# Designing a minibinder against ribosomal protein S11

The surface in question is a β-sheet face, with its flanking loops and short helical stretches, on S11 from Mycosphaerellaceae, a protein of the small ribosomal subunit. The binder is a helical protein of 76 residues.

Target sequence: MTSPGEREKPYRLHVYATKHNTHLTFSKMVDVLLSLSAGNIGFRKAGRGSYDAAYQLGAFALKQMQEKGMLRDLHSLQVVMRGYGAGREAMTKIILGSEGRFIRNKITSVVDATRLKQGGPRSKKPRRLG

Starting binder: SEEKVKELLKIIKNTLSQMKNFVEEYIEELEDLIENIESAESIEEIKEEFDDFEEDLEIYFEMIFMFLKALKKRLQ

Structure prediction before any mutation:
């Protein structure tokens, strides 16, 4: 077994934390292996953006990743956080807690990919209608 | 080979399904915006609701574009 080629395919866990929802996407390079939202697991309306919904989503997603064997070849994981919704704090707690024990020591970086919109106040940006 | 084509089709179907899920969630957030605007009591509240929605919209479009780029890269 050669070692040099075993580590170049990065895994990413994308945490999309909007005000109204949390979405988790687990990918290997550009291939999506799992993508789940709080709505997909049964939370509705305002509850989709809650901390509790995001926490249950994260626990469920990690369980699914483990049960489906997605973690077998995982050697290096990048966590990408986007947005400032409750899912951000919830996923941090999950990763540091018992649910994250199988991935925590594989995390090589945590990246904030939240895009800042235009600089300064942007309330006058033109509205686009379909 | 037949097996490679079958695997590629599975990946494409899964990716398109995920993009559809994001669109459905975007529609739900638009419905929430309508409800929040209907209950707003000031122009400042309405402006805050649109600013919040714009932030969410950009994240949903980033997710959709990520899936589209993944499909395009897989087909190269």
């Amino acid at each position: 077994m050669t070692s040099p080629g075993e580590r170049e395919k990065p895994y990413r866990l994308h945490v999309y934390a909007t005000k109204h929802n949390t979405h988790l996407t687990f990918s290997k390079m550009v291939d999506v292996l799992l993508s789940l939202s709080a709505g997909n697991i049964g939370f509705r309306k305002a509850g989709r953006g809650s901390y509790d919904a995001a926490y249950q989503l994260g626990a469920f997603a990690l369980k699914q990743m483990q049960e489906k064997g997605m973690l077998r070849d995982l050697h290096s994981l990048q966590v990408v956080m986007r947005g400032y919704g409750a899912g951000r704090e919830a996923m941090t707690k999950i990763i540091l807690g018992s649910e994250g024990r199988f991935i925590r020591n594989k995390i090589t970086s945590v990246v904030d990919a939240t895009r800042l919109k235009q600089g300064g106040p942007r309330s006058k940006k033109p509205r686009r209608l379909g | 080979s037949e097996e490679k084509v079958k695997e590629l089709l599975k990946i494409i179907k899964n990716t398109l399904s995920q993009m559809k899920n994001f669109v459905e969630e975007y529609i739900e957030e638009l419905e929430d915006l309508i409800e929040n605007i209907e209950s707003a009591e000031s122009i400042e509240e309405i402006k805050e609701e649109f600013d919040d929605f714009e932030e969410d919209l950009e994240i949903y479009f980033e997710m959709i574009f990520m899936f589209l780029k993944a499909l395009k890269k897989r087909l190269q």

All structures and binding effects here are computed, not measured, and reflect how a structure prediction model judges the interface. Each mutant is built on the best design so far, called the baseline, and every swap is in the binder.

1. Q18M/E29H/D52N/E58A removes three acids and a glutamine across the binder's two helices. None has a known partner, because the starting design has no reliable placement on the target. Predicted affinity is essentially unchanged. The mutant cannot be placed either, so the baseline stays.

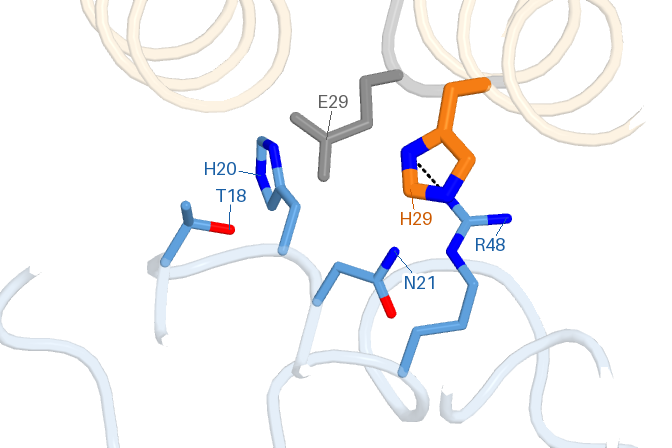
E29H near target T18, H20, N21 and R48, with the old side chain gray, the new one orange and target residues blue. In every panel, a dashed line is a polar contact in that particular model; only those that persist from model to model count as bonds in the text.

2. E25K/F67Y reverses a charge on helix 1 and adds a hydroxyl on helix 2, again at positions without defined contacts. The pair is predicted to impair binding. Neither design docks convincingly, so no contact explains the loss.

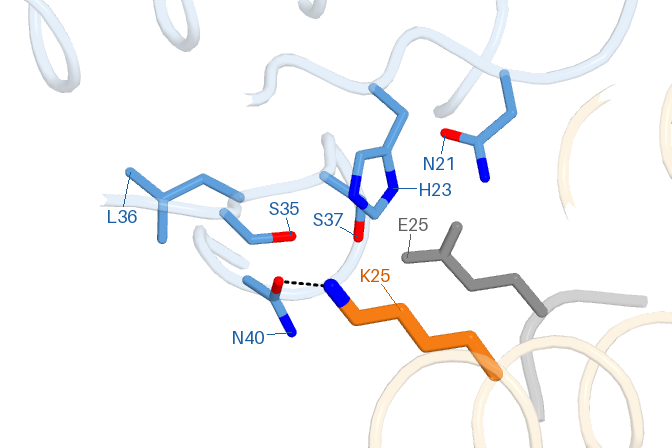
E25K with target N21, H23, S37 and N40.

3. Q18I/D32L/F67L/A70Q puts aliphatic side chains at three positions and a glutamine at a fourth, still with no known partners. Predicted affinity increases, and this mutant becomes the baseline. A definite pose emerges: I18 and L67 rest against target V32, Q70 against target V30, and L32 against target H20, K45 and A46. Nonpolar contact at two separate patches plausibly anchors the binder, though no single swap can claim the credit.

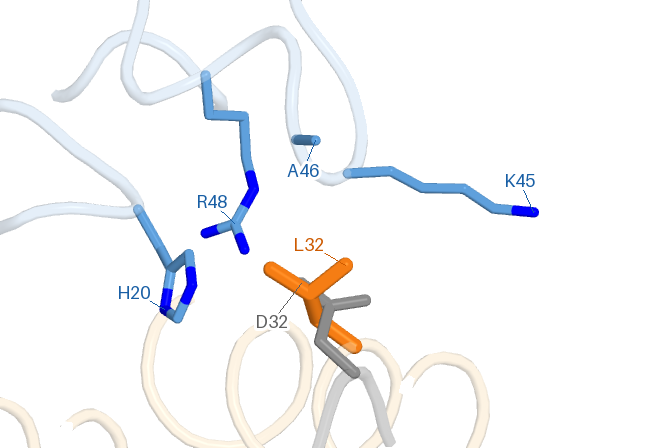
D32L with target H20, K45, A46 and R48.

4. E54D/F61Q alters two helix 2 residues that make no lasting contact with the target. The score is about level, and the baseline is kept. The new side chains also stay clear of the target, which probably explains why even losing an aromatic ring matters little.

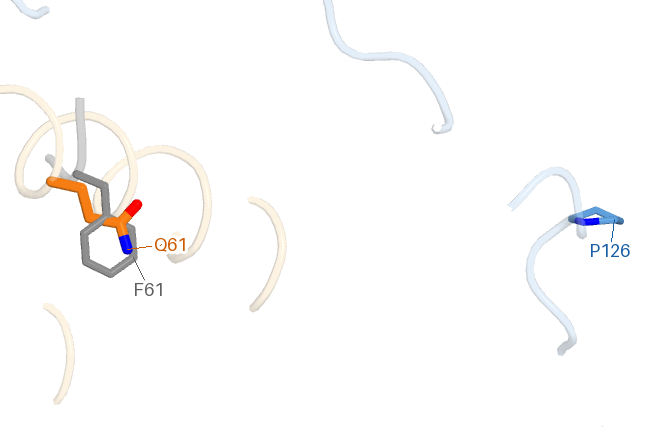
F61Q with target P126.

5. E28P/D52G replaces two acids that form salt bridges, E28 with target R44 and D52 with target K19. Predicted affinity decreases, and the pose becomes uncertain. Both charge pairs are removed, and the helices may suffer too: proline lacks the backbone NH that a helix needs, while glycine favors flexibility.

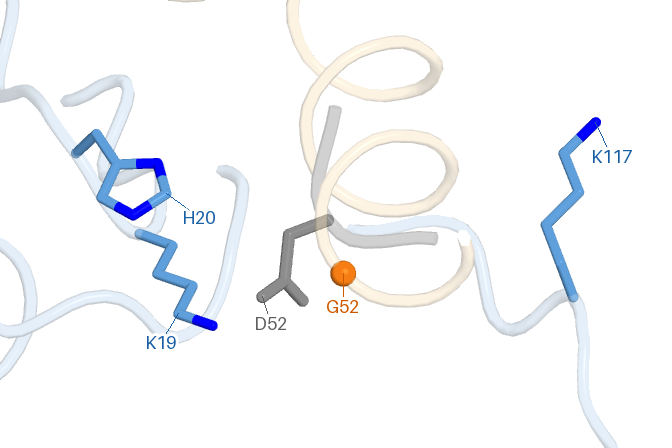
D52G with target K19, H20 and K117.

6. In F22H/E25L/E55Q/F65E, the best-connected old residue is E25, which hydrogen-bonds to target N21, S37 and N40 and pairs with target R48. F22 lies against target H23, E55 grazes target R115 and K117, and F65 has no regular partner. The mutant is inferior by the score and has no dependable pose. Leucine cannot make the polar bonds of E25, a likely cause among the four changes.

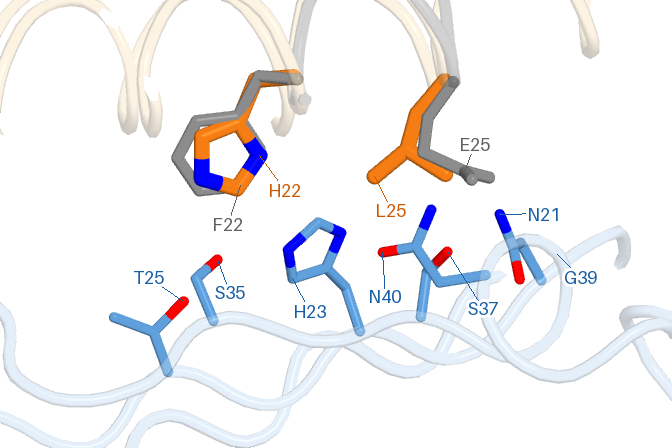
E25L and F22H, overlaid on the earlier design's pose, with target N21, H23, S37 and N40.

7. E28Q/E49R neutralizes the partner of target R44 and reverses a charge that just brushes target H20. Predicted binding holds roughly steady, so the baseline stands. Q28 hydrogen-bonds to target R48, while R49 finds no stable partner. The binder shifts: its E25 and E29 lose their salt bridges to target R48, but its E55 and D56 gain contacts with target K19. These changes may cancel out.

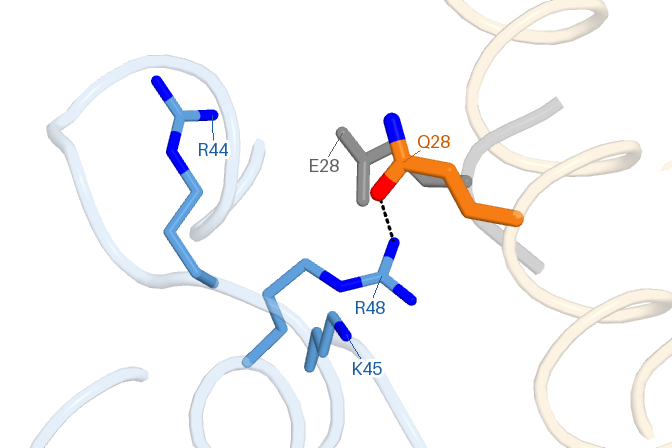
E28Q with target R44, K45 and R48.

8. I18A/L32D/E35R/K69A changes I18, which touches target V32; L32, which sits against target H20, K45 and A46; E35, which pairs with target K45; and K69, which has no steady partner. The combination is predicted to impair binding, and the binder no longer settles in one place. Returning position 32 to aspartate may undo an anchor, and R35 could repel the lysine that E35 attracted.

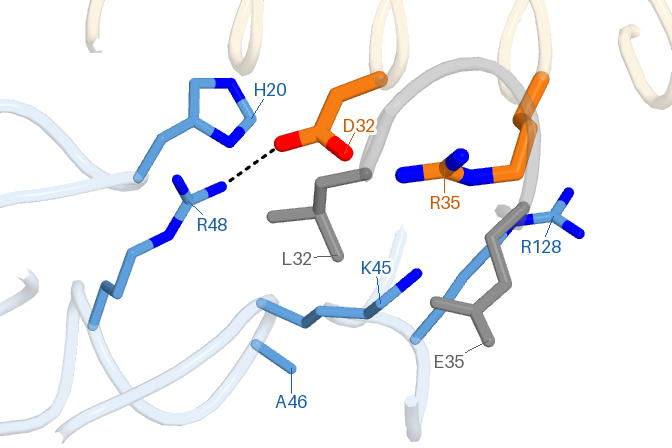
L32D and E35R with target H20, K45, A46 and R48.

9. E29D/Q70Y shortens an acid paired with target R48 and puts a ring in place of the glutamine touching target V30. Predicted affinity increases, and both swaps are carried forward. D29 keeps the salt bridge, while Y70 reaches target V32 as well as V30. The binder's E28 gains contact with target K45, although its D56 and Y60 lose hydrogen bonds. Broader cover of the valines is a plausible reason, but the two swaps are not tested apart.

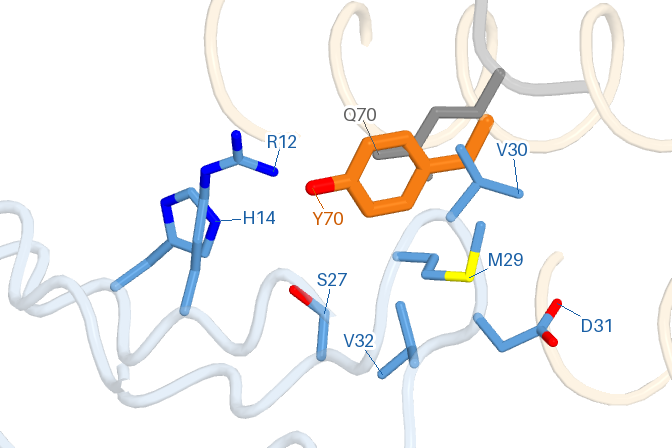
Q70Y with target V30, D31 and V32.

10. I18N/L33T makes two aliphatic residues polar. In this baseline I18 touches target V32 and S35, and L33 has no consistent contact. Predicted affinity increases greatly, making this the new baseline. N18 hydrogen-bonds to the backbone of target S35, while T33 only skims target H20. The binder's F22 gains target L36 and S37, and its E25 now lies against target R48 without the salt bridge. A short amide may suit the exposed backbone here and help seat helix 1, though L33T could also contribute.

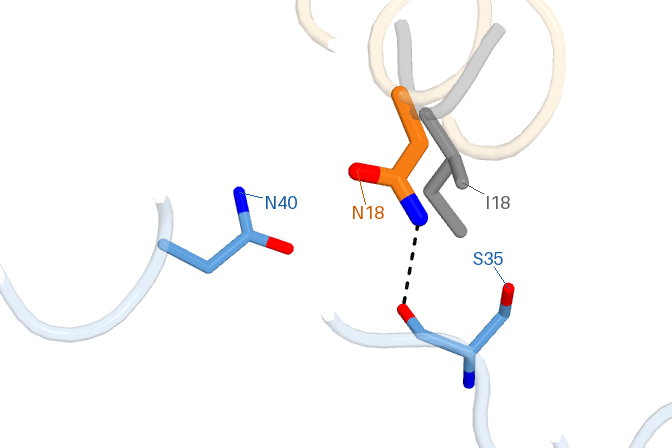
I18N, with the old binder overlaid on the new pose, beside target S35 and N40.

11. E54R/D56K turns two acids into bases. E54 has no fixed partner, whereas D56 nestles against target T18 and K19 and hydrogen-bonds to the K19 backbone. The mutant is far inferior by the score, with no trustworthy pose. Lysine cannot accept a hydrogen bond as aspartate does, and the added positive charge probably sits badly beside this basic loop.

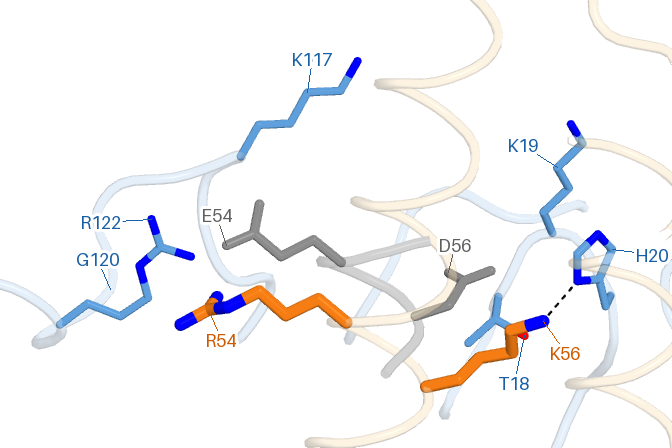
D56K and E54R with target T18, K19, H20 and K117.

12. E25D/D29E changes the lengths of two acids without altering charge. E25 hydrogen-bonds to target N21 and S37 and contacts target R48, while D29 touches target H20 and pairs with R48. Predicted affinity decreases sharply. D25 keeps its hydrogen bonds and takes over the R48 salt bridge, and E29 bonds to target T18 and H20. However, the binder's N18 loses the target S35 backbone, and its F22 loses target L36 and S37. Side-chain length seems to set how helix 1 lies, and new polar bonds need not compensate.

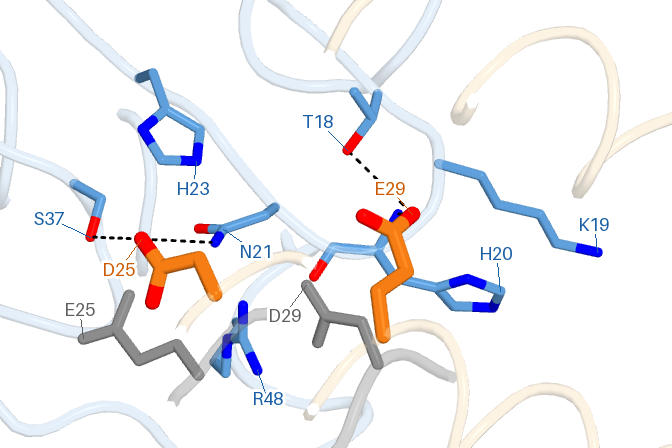
E25D and D29E with target T18, H20, N21, H23, S37 and R48.

13. N18Q/E25K/Y70F/R74E lengthens the amide bonded to target S35, reverses the acid beside target N21, S37 and R48, and removes the hydroxyl from the ring on target D31 and V32. R74 has no regular contact. The set is predicted to impair binding severely, and no clear pose survives. Lysine next to target R48 is a likely culprit, consistent with mutant 2, but the other swaps may share the blame.

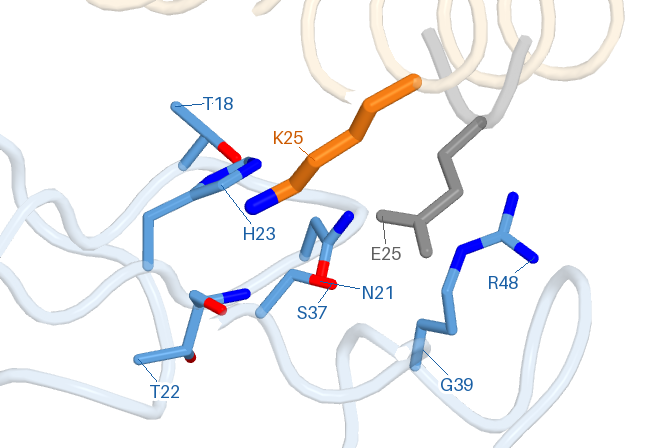
E25K, overlaid on the earlier design's pose, with target N21, H23, S37 and R48.

14. D52W/Y70M replaces a salt-bridge partner of target K19 and the ring against target D31 and V32. Predicted affinity drops steeply. W52 spreads over target K19, Y84 and G85, and M70 touches target V30, D31 and V32. Yet the charge pair at 52 is gone, as are the binder's N18 bond to target S35 and its F22 contacts with target L36 and S37. Touching more residues apparently does not repay those losses.

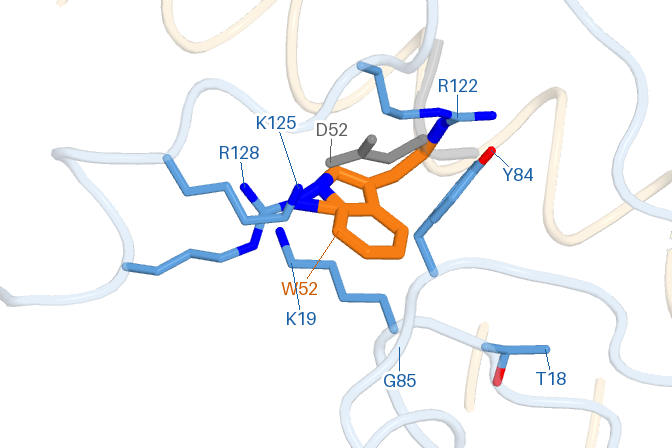
D52W with target K19, Y84 and G85.

15. F22L/E25V/E28D/D56E alters four interface residues. F22 covers target H23, L36 and S37; E25 bonds to target N21 and S37; E28 meets target K45 and R48; and D56 holds the target K19 backbone. By the score the mutant is much inferior, and its placement is unresolved. Valine cannot replace the side-chain bonds of E25, and the other swaps may misfit their sites despite similar chemistry.

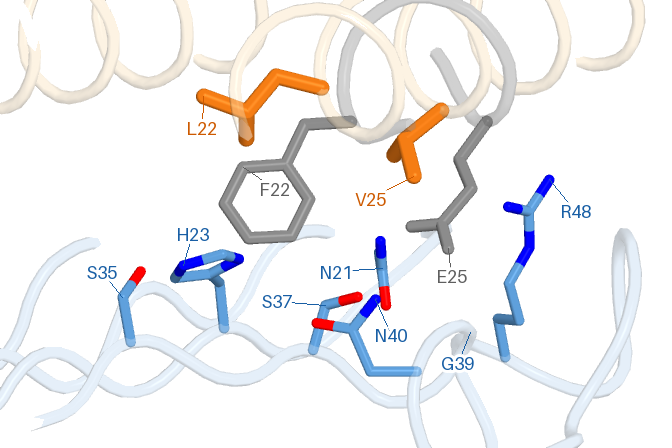
E25V and F22L with target N21, H23, S37 and R48.

16. F22Y/D29E/D56Y/E62Y adds a hydroxyl to the ring on target H23, L36 and S37 and lengthens an acid paired with target R48. It also puts tyrosines in place of the acids at the target K19 backbone and target R82. A large decrease in affinity is predicted, with no settled pose. Losing two acids that face a basic surface is a reasonable explanation, and crowding may add to it.

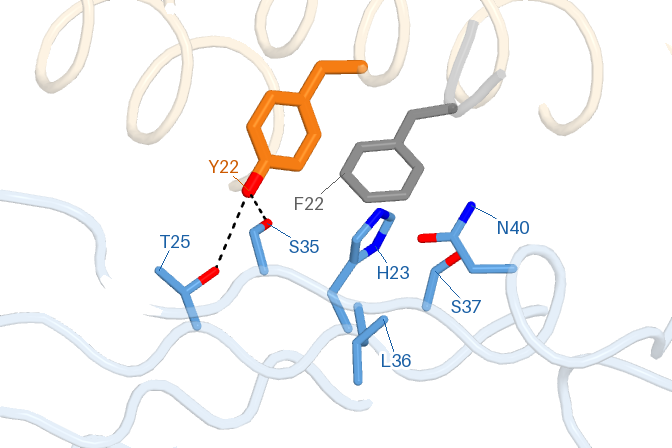
F22Y with target H23, L36 and S37.

17. E25D/Y70E shortens the acid bonded to target N21 and S37 and puts an acid in place of the ring on target D31 and V32. The pair is predicted to impair binding greatly. D25 keeps both hydrogen bonds and pairs with target R48, but E70 touches only target V30. As in mutant 12, the binder's N18 loses target S35 and its F22 loses target L36, which suggests that the shorter acid displaces helix 1. Glutamate is also probably a poor neighbor for target D31.

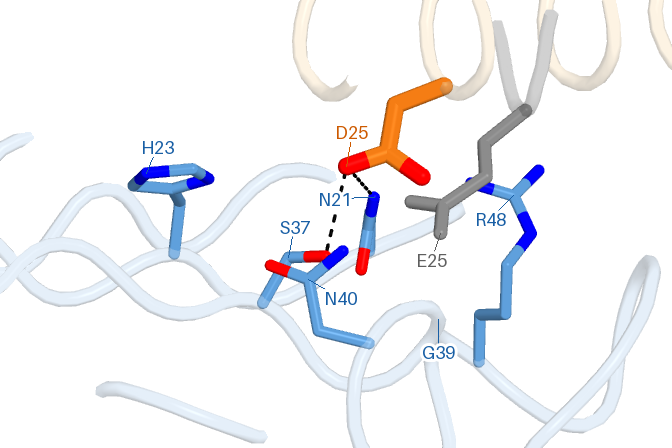
E25D with target N21, H23, S37 and R48.

18. D52Q/E58D changes the salt-bridge partners of target K19 and R115, respectively. Predicted affinity decreases. Q52 still touches K19 but cannot form a charge pair, and D58 switches to target R82. The binder's E62 gains target Y16, while its D56 stops resting against target K19 and its N18 loses the target S35 bond. A looser hold on the K19 loop may be responsible.

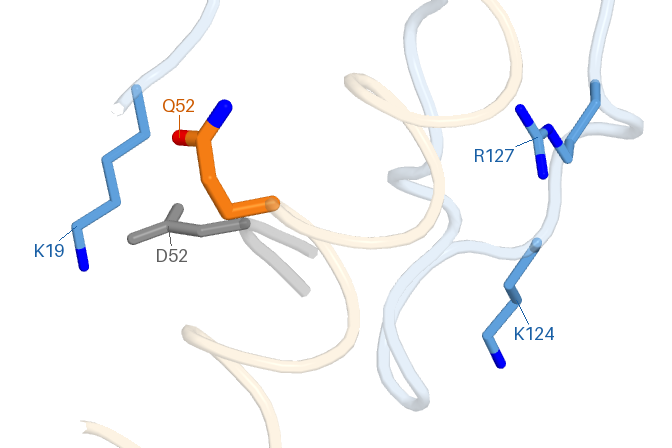
D52Q with target K19, K124 and R127.

The best design overall is mutant 10, which differs from the start by Q18N/E29D/D32L/L33T/F67L/A70Y. Its interface is modelled with confidence, and its predicted binding is far better than that of the start.

Final binder: SEEKVKELLKIIKNTLSNMKNFVEEYIEDLELTIENIESAESIEEIKEEFDDFEEDLEIYFEMIFMLLKYLKKRLQ

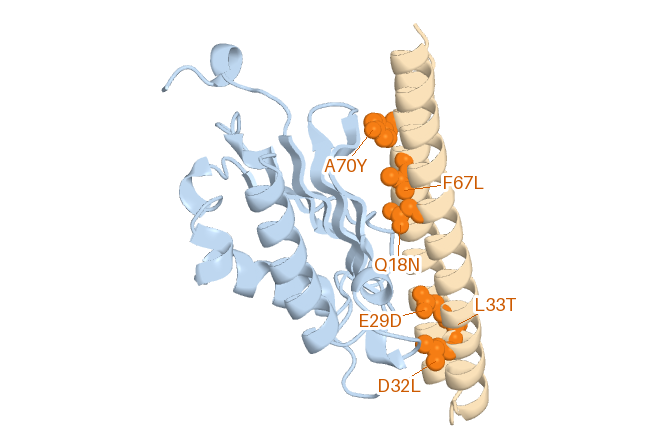
The final complex, with the target pale blue, the binder pale orange and the side chains that differ from the start shown as orange spheres.

For this target, the predictions favor a binder with nonpolar contacts across the sheet and acids facing the basic residues around it. On helix 1, they favor asparagine at 18 for the target S35 backbone, phenylalanine at 22 over target H23, L36 and S37, and a full-length glutamate at 25 for target N21 and S37. The acids E28 and D29 pair with target R48, and L32 covers target H20 and A46.

On helix 2, they favor aspartates at 52 and 56 for the target K19 loop, with E58 and E62 meeting target R115 and R82. The binder's L67 and Y70 supply nonpolar surface for target V32. Its I59, M63 and M66 also lie on the sheet, but are never varied.

The predictions discourage positive charge at 25 or 56, loss of the acid at 52, acids at 32 or 70, and helix-breaking residues. They also warn against assuming that aspartate and glutamate are interchangeable. Since every mutant combines swaps, these preferences are inferences. The most consistent warning sign is loss of the bond from binder N18 to target S35, which occurs in every later mutant that keeps a pose, each with lower predicted affinity.